# Side-chain edits in a nanobody designed against yeast YOR238W

YOR238W is an uncharacterized protein from Saccharomyces cerevisiae. The site addressed here is mostly helical, with adjoining loops, and mixes nonpolar side chains with acidic and basic ones. All structures and outcomes below were predicted by computation, and none was measured in an experiment.

Target sequence: MDEKVELILVPCHSIWKSSSHPSDNSVNLGQLPEYWHLAPFQYEGNDHLAFIKHGLTAIKLLLQRFDTATVIFSGSQTKKEAGAISEAQSYYFLFEKLIRYVMSNDNIDVPNFDNELRLLLKEVKNLLSSQNVNVDELFYGGSITTEEFSLDSFDNLIYSIYRFEEVNKKFPQKITIIGFAFKMPRFISCHAKAIDYPQSNITYIGIDPKPANYNQTQLSKYYDDLVQMEDKNALSLFSSDWYATKDRLLTKKRSRNPFNRTAPYAQNIFCKENGKRIEGIEDDEEYFETKIKCKMPWSSPRQ

Starting nanobody (VHH) sequence: QLQLVESGGGLVQAGGSLRLSCTASGSTYAMGWFRQGPGKEREFVAYISKSGDKTYYADSVKGRFTISRDNAKNTLYLQMNSLKSEDTAVYYCAAADPYSSRDLDVWGKGTRVTVSS

Structure prediction before any mutation:
């Protein structure tokens, strides 16, 4: 507990529908796209399988680093049609269900999981068995928790750092982010730098969506389009609005908050005392140089 | 800011056909059709990529429904053939916001389709 030094961060991207039942009496383990609140483009990439790979990878790392790491699922109540459930809480419920399923069943060949996911699930089952893991301790003992107020990728990073401190009474000395590979530059080259988090102390594990039945040309085009869309619609915007306090990024952030969540974590400098976010930072470089650089609890010592 | 308006719903006999349209107020990336039947959750129907080259269908509509788009008119279509009573639903158009990197959905208000026996 007092030795927790690593944040394993899983940014969330959708809400799992725990109440959905298959018509064929199989178990809902998130394996079908209809078990999630997906956008149209998330169907092409089988993004729901990537969500499961992200969370299982985080749990695999936690099992290898149990004494020193905390897993945080990060994402808010972003879908009006899902009700007052956050992305993070839905991941927590799904992964608890999935882990209990693999511990209760000898045959864990889940229909509609792809080959990579099946191998990953087997690896996790083997770790759980060989280490004689108590599943109640894993999920209820403080090693896995949620951050439920994030409305964009900047929030995923900064709010999870403060959530980690809230739970462990220390800021993380190391961060491992598990997310989409095409999003790595925004996290490493924008967000981490904008908050002065040491580059040597942050690692990104990328797992991209995987369209079914695409040939090599179609796959190449698909991934090129992902990168182009990321560059145009996210990376370039964060490069000129480091803290998401202006115009398009602020509007996008507000549209993801249909339930009006406000999350002032103690010591979070990007929130006002009344719980409202700081908005309208005019000169991001000046703000960084005067308020952030070498001044954050996680900043590297200078000179 | 992006707005989507569906049209073309109505009453149709089982076995019949109907064509839905969705007009967007500006250019869009990927688009799709969803539907919500009486007392049911909203479910996926069909997806089409920005270029129109890739489509994906729910198993329940494969071979009967065809999604297409006309980017010059900013319009999405759903051709529904061999309609069944279980196709009765409100049909919604959805799109990715062109200023969002897979993080924001825009939805229309829906158009009602009723399939009678």
């Amino acid at each position: 507990m007092d030795e927790k030094v690593e944040l394993i961060l899983v940014p969330c991207h959708s809400i799992w529908k725990s109440s959905s039942h298959p018509s064929d009496n199989s178990v809902n383990l998130g394996q079908l796209p209809e078990y999630w609140h997906l956008a149209p483009f998330q169907y092409e990439g089988n993004d729901h399988l990537a969500f499961i790979k992200h969370g299982l990878t985080a749990i695999k790392l936690l099992l290898q680093r149990f004494d020193t790491a905390t897993v945080i699922f990060s994402g808010s109540q972003t879908k009006k049609e899902a009700g007052a459930i956050s992305e993070a809480q839905s991941y927590y419920f799904l992964f608890e269900k999935l882990i209990r399923y693999v511990m209760s069943n000898d045959n864990i060949d889940v229909p509609n999981f792809d080959n990579e996911l099946r191998l990953l699930l087997k690896e996790v089952k083997n770790l759980l068995s060989s280490q004689n893991v108590n599943v109640d301790e894993l999920f209820y003992g403080g090693s896995i928790t949620t951050e439920e107020f994030s409305l964009d990728s900047f929030d995923n990073l900064i709010y999870s750092i403060y959530r980690f401190e809230e739970v462990n009474k220390k800021f993380p000395q190391k961060i491992t982010i598990i997310g989409f590979a095409f999003k790595m530059p925004r996290f490493i080259s924008c967000h981490a730098k904008a908050i002065d988090y040491p580059q040597s102390n942050i690692t990104y594990i990328g797992i991209d969506p995987k369209p079914a039945n695409y040939n090599q040309t179609q796959l190449s085009k698909y991934y090129d389009d992902l990168v182009q869309m990321e560059d145009k619609n996210a990376l370039s915007l964060f490069s000129s609005d480091w803290y998401a306090t202006k115009d398009r990024l602020l509007t996008k952030k507000r549209s993801r908050n249909p339930f009006n969540r406000t999350a002032p974590y103690a010591q979070n400098i990007f929130c006002k005392e009344n719980g409202k976010r700081i908005e309208g930072i005019e000169d991001d470089e000046e703000y960084f140089e005067t308020k952030i650089k070498c001044k954050m609890p996680w900043s590297s010592p200078r000179q | 800011q992006l707005q989507l308006v569906e049209s073309g719903g109505g009453l149709v006999q089982a076995g019949g056909s109907l064509r839905l349209s969705c007009t967007a107020s500006g250019s869009t990336y990927a688009m799709g059709w969803f539907r919500q039947g009486p007392g049911k959750e909203r479910e996926f129907v069909a997806y089409i990529s920005k270029s129109g080259d890739k489509t994906y269908y729910a198993d329940s509509v494969k071979g009967r429904f065809t999604i297409s788009r006309d980017n010059a008119k900013n319009t999405l279509y759903l051709q529904m053939n061999s309609l069944k009573s279980e196709d009765t639903a409100v049909y919604y158009c959805a799109a990715a916001d062109p200023y969002s990197s897979r993080d924001l959905d825009v939805w229309g208000k829906g158009t009602r389709v009723t399939v009678s026996s």

Residues are numbered sequentially along each chain, not by an antibody scheme. Each candidate was made from the best design so far, the incumbent, and compared with it.

## T28G + P98T + S100N

In the starting binder, Thr28 had no stable contact, the Pro98 backbone hydrogen-bonded to target Asn233, and Ser100 grazed target Met229, Asn233, Lys252 and Arg256. Replacing all three was computed to be unfavorable, and the start remained the incumbent. The candidate could not be placed reliably on the target. Removing a proline and adding a glycine may have loosened the loops.

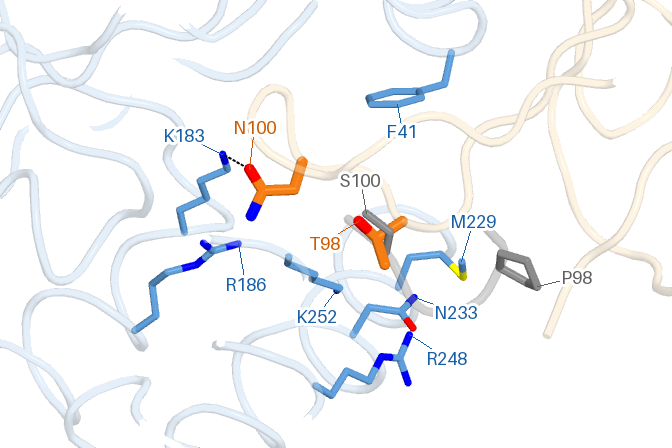
P98T + S100N near target Phe41, Met229 and Asn233, with the old binder laid onto the new pose; old side chains are gray, new ones orange and target residues blue. These views use one predicted model apiece and draw its polar contacts as dashes; the text counts only contacts that most of the models share.

## T28E + K54Y + Y56I

Along with Thr28, this candidate changed binder Lys54, which lay against target Tyr214 and Gln218, and binder Tyr56, which rested on target Tyr43. The set was computed to be unfavorable and was dropped. No dependable pose emerged, so contacts could not show which edit was responsible.

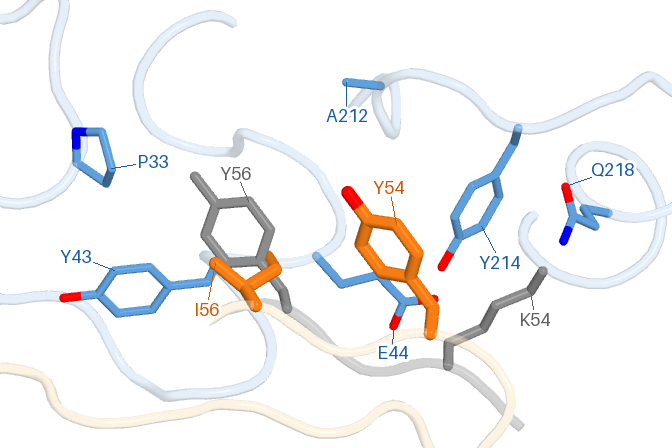
K54Y + Y56I with target Tyr43, Glu44, Tyr214 and Gln218.

## A94F + R102Y + D105W

Binder Ala94 touched target Pro40. Binder Arg102 contacted target Phe41, Phe182 and Leu226 and formed a salt bridge with Asp47, while binder Asp105 met target Ala39 and paired with Lys79. Three aromatic replacements were computed to be strongly unfavorable, leaving the incumbent in place. The resulting pose was uncertain. Crowding near target Pro40 and the loss of charge pairs were both plausible causes.

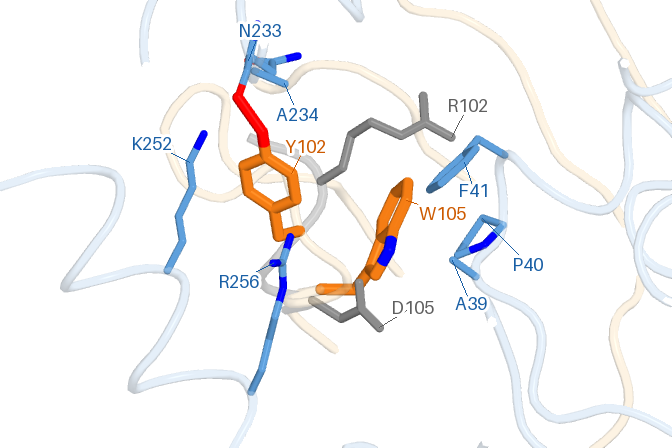
R102Y + D105W near target Ala39, Pro40, Phe41 and Arg256, with the old binder overlaid on the new pose.

## T28D + K50W + S101H

Neither Thr28 nor Lys50 of the binder had a consistent partner, whereas Ser101 hydrogen-bonded to target Glu230 and touched Asn233. This combination was computed to be slightly favorable and became the incumbent.

Asp28 formed a salt bridge with target Lys232, Trp50 lay on target Met229, and His101 only brushed target His13 and Lys183. The pose shifted, bringing binder Pro98 onto target Phe41 and breaking its hydrogen bond to target Asn233. The added charge pair and nonpolar contact may have narrowly outweighed such losses, but no edit could be credited alone.

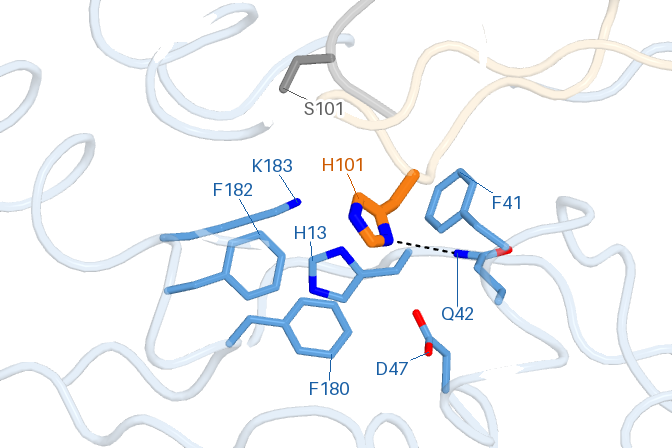
S101H near target His13, Phe41, Phe182 and Lys183, with the old binder overlaid on the new pose.

## K54H

In the new incumbent, binder Lys54 formed a salt bridge with target Glu44 and leaned on Lys221. Histidine here was computed to be neutral and was not kept. It hydrogen-bonded to target Glu44 and the backbone of Lys221 and Tyr222, and also contacted Asp225. These interactions may have roughly replaced the salt bridge.

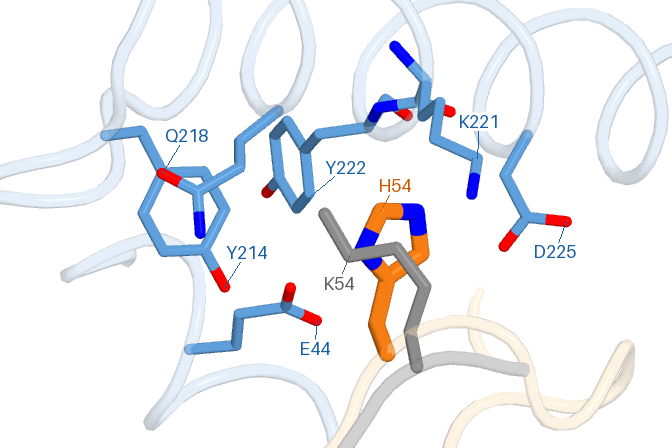
K54H with target Glu44, Lys221, Tyr222 and Asp225.

## K54N

The same binder lysine, paired with target Glu44, was next changed to a short, uncharged amide. The computed effect was neutral, so Lys54 stayed. Asn54 made only glancing contacts, while a shifted pose let binder His101 hydrogen-bond to target Arg186. Either the lysine's salt bridge contributed little or contacts elsewhere compensated.

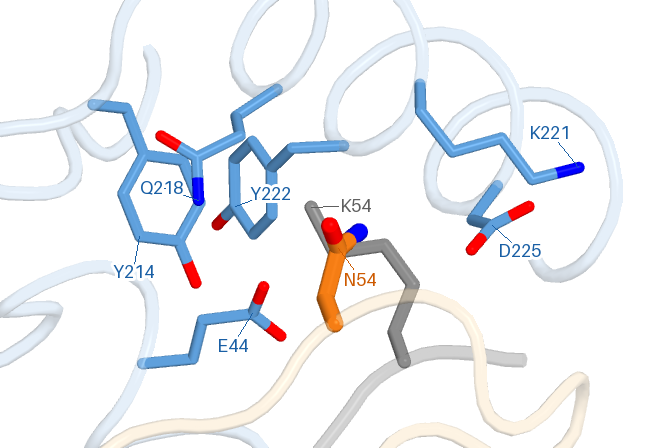
K54N with target Glu44, Tyr214, Gln218 and Asp225.

## Y99Q

Binder Tyr99 hydrogen-bonded through its backbone to target Arg186. Exchanging it for glutamine was computed to make no real difference, and the incumbent stood. Gln99 hydrogen-bonded to target Asn233, Arg248 and Lys252, but the pose moved and binder Phe34 left target Pro40. Gains and losses appeared to cancel.

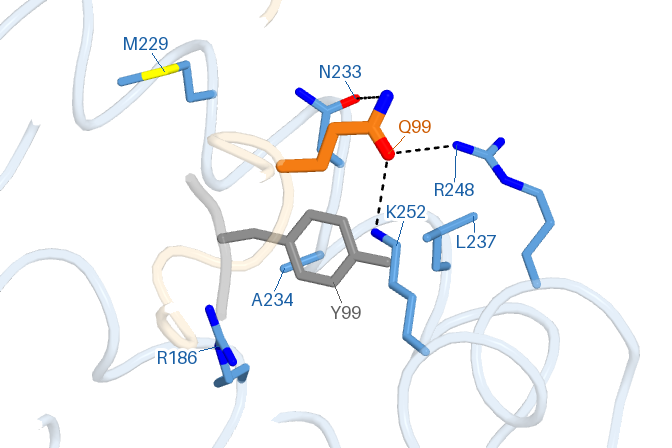
Y99Q with target Arg186, Asn233, Arg248 and Lys252.

## A96L

The methyl group of binder Ala96 sat against target Phe41. Enlarging it to leucine was computed to be strongly unfavorable, and alanine was retained. No reliable complex was obtained. Although both side chains are nonpolar, there was probably too little room beside the target ring for the larger one.

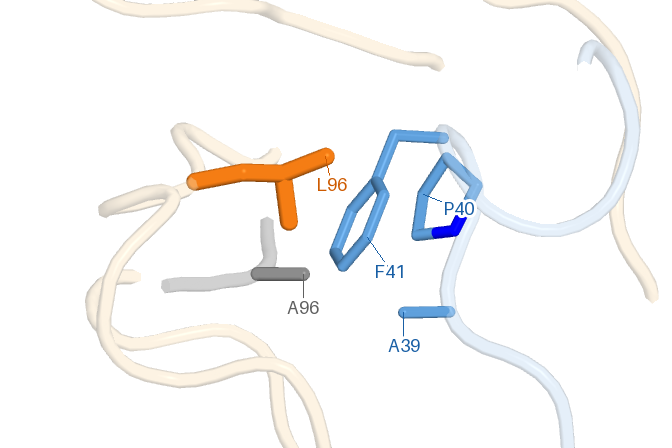
A96L with target Ala39, Pro40 and Phe41.

## K54R

Binder Lys54, still in contact with target Glu44 and Lys221, was replaced with arginine. This edit was computed to be strongly favorable and was carried forward.

Arg54 formed salt bridges with both Glu44 and Asp225 of the target and lay against Tyr222. Arginine's broad guanidinium group can engage carboxylates in more than one direction. Pairing with both acids probably explained its advantage, since lysine, histidine and asparagine had not done so.

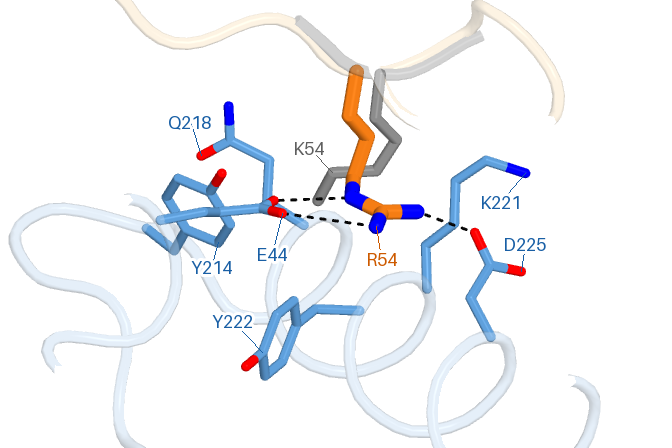
K54R with target Glu44, Tyr222 and Asp225.

## D53E + D97M

Binder Asp53 paired with target Lys221 but sat near the like-charged Asp225. Binder Asp97 touched target Asn233 and paired with Lys252. Together the edits were computed to be neutral, and neither was adopted. Glu53 had no lasting contact, and Met97 lay along target Asn233 and Lys252. Relief of repulsion and the methionine's packing may have offset the lost salt bridges.

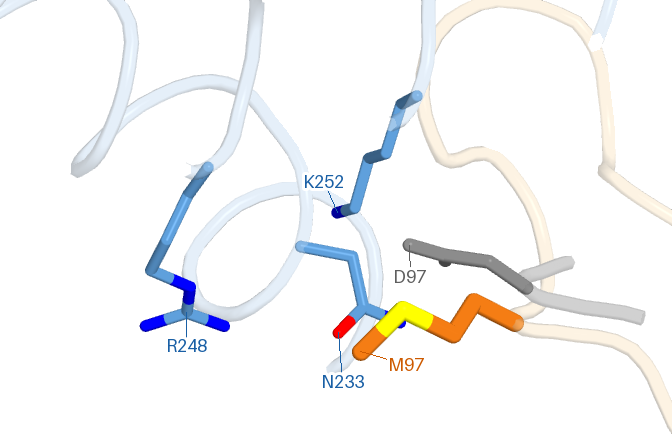
D97M with target Asn233, Arg248 and Lys252.

## D97E + R102D

Binder Asp97, the partner of target Lys252, was lengthened, and the charge of binder Arg102 was reversed. That arginine had paired with target Glu87, hydrogen-bonded to the backbone of Cys12 and Ser150, and contacted Thr78, Leu151 and Arg256. Computed to be favorable, the candidate became the incumbent.

Glu97 reached both Arg248 and Lys252 of the target, while Asp102 kept only a backbone hydrogen bond to target Arg256. Longer reach and a more negative loop may both have suited this basic region, but their effects were not separated.

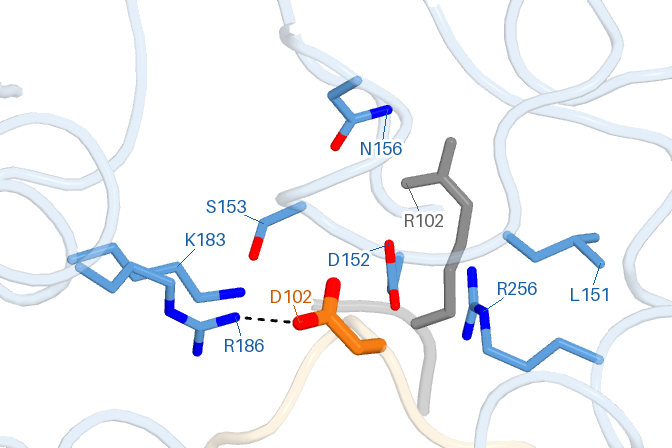
R102D with target Leu151, Lys183, Arg186 and Arg256.

## D28K + Y56L + E97D

Binder Asp28 paired with target Lys232, Tyr56 rested on target Tyr43, and Glu97 bridged target Arg248 and Lys252. The three edits were computed to be neutral overall and were set aside. Leu56 still met target Tyr43, but Lys28 and Asp97 had no stable partners. In the shifted pose, binder Trp50 and Tyr99 gained hydrogen bonds to target Asp225 and Arg248, respectively, suggesting that the lost salt bridges were replaceable.

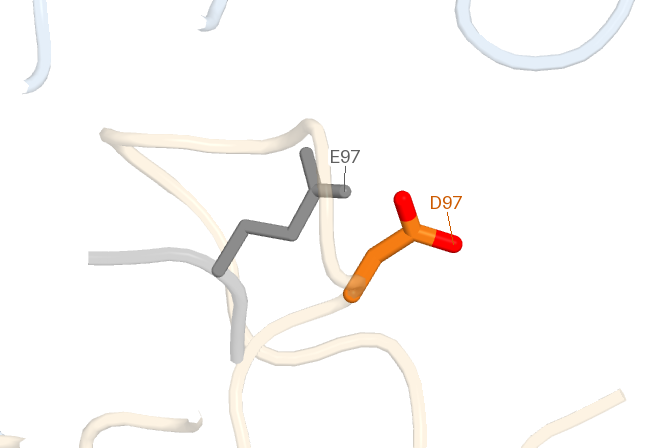
E97D, with the old binder overlaid on the new pose and no target residue near enough to be drawn.

## E97M + H101E

This candidate altered binder Glu97, paired with target Arg248 and Lys252, and binder His101, whose backbone hydrogen-bonded to target Arg256. The computed outcome was neutral, and the incumbent was unchanged. Met97 merely lay against target Lys252, whereas Glu101 formed salt bridges with target Arg186 and Arg256 and hydrogen bonds with Ser153. One set of charge pairs seemed to have been traded for another.

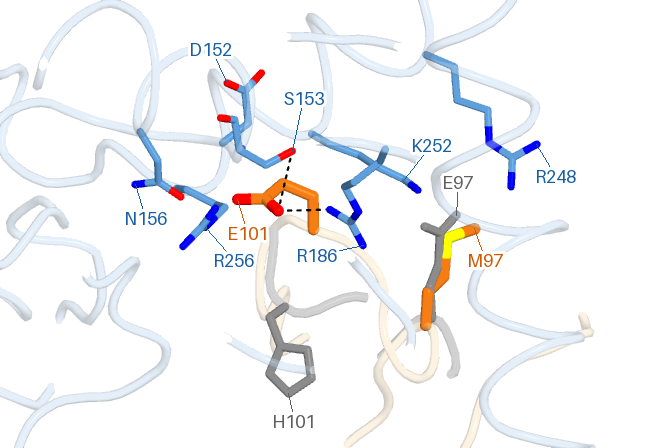
E97M + H101E near target Ser153, Arg186, Lys252 and Arg256, with the old binder overlaid on the new pose.

## R54D + H101D

Aspartate replaced both binder Arg54, which bridged target Glu44 and Asp225, and binder His101, with its backbone bond to target Arg256. The pair was computed to be unfavorable and was not kept. Asp101 formed salt bridges with target Arg186 and Arg256, but Asp54 put a negative charge beside target Glu44. That repulsion and the loss of arginine's contacts were the likelier causes, although neither edit was tested alone.

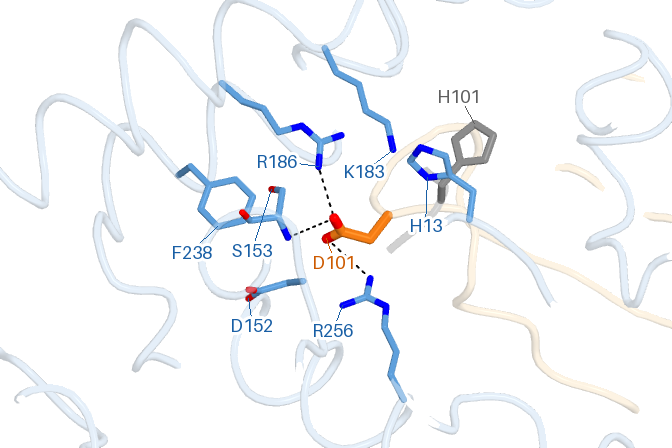
H101D with target Asp152, Ser153, Arg186 and Arg256.

## T28D + K50W + K54R + D97E + S101H + R102D

The best design overall was the incumbent established by D97E + R102D, which also carried T28D + K50W + S101H and K54R. It was computed to be far more favorable than the start, with moderate confidence in its predicted interface.

Final sequence: QLQLVESGGGLVQAGGSLRLSCTASGSDYAMGWFRQGPGKEREFVAYISWSGDRTYYADSVKGRFTISRDNAKNTLYLQMNSLKSEDTAVYYCAAAEPYSHDDLDVWGKGTRVTVSS

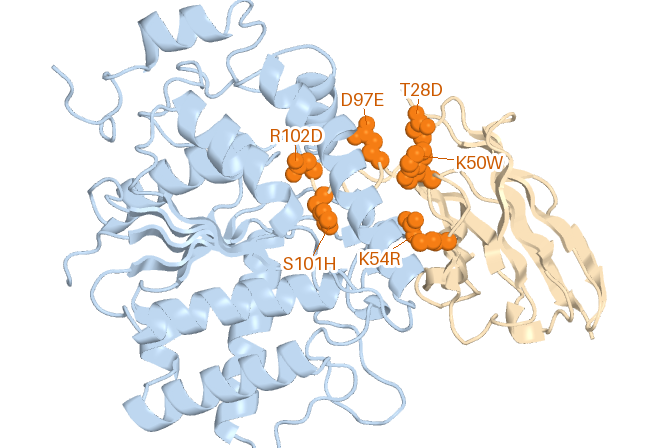
The whole final complex, with the target pale blue, the binder pale orange and side chains that differ from the start as orange spheres.

## What the target wants from a binder

The predictions most clearly favored arginine at binder position 54, spanning target Glu44 and Asp225, and a small side chain at position 96, against target Phe41.

The modelled interface also rested on nonpolar packing. Binder Ala30, Phe34, Phe44, Tyr47 and Tyr56 covered the target's Pro40, Phe41 and Tyr43 patch, while binder Trp50, Pro98 and Tyr99 gathered around target Met229. Most of these were not tested singly, and glutamine was tolerated at position 99 in an earlier incumbent.

Acidic binder residues complemented the target's basic ones: Asp28 met target Lys232, Glu97 met target Arg248 and Lys252, and Asp105 met target Lys79, with Asp102 near target Arg256. The pairs at positions 28 and 97 appeared replaceable.

The predictions argued against leucine at binder position 96 and, less directly, an acid at 54. They also disfavored aromatics introduced together at 94, 102 and 105, as well as T28G + P98T + S100N and T28E + K54Y + Y56I, without singling out any one edit in those sets.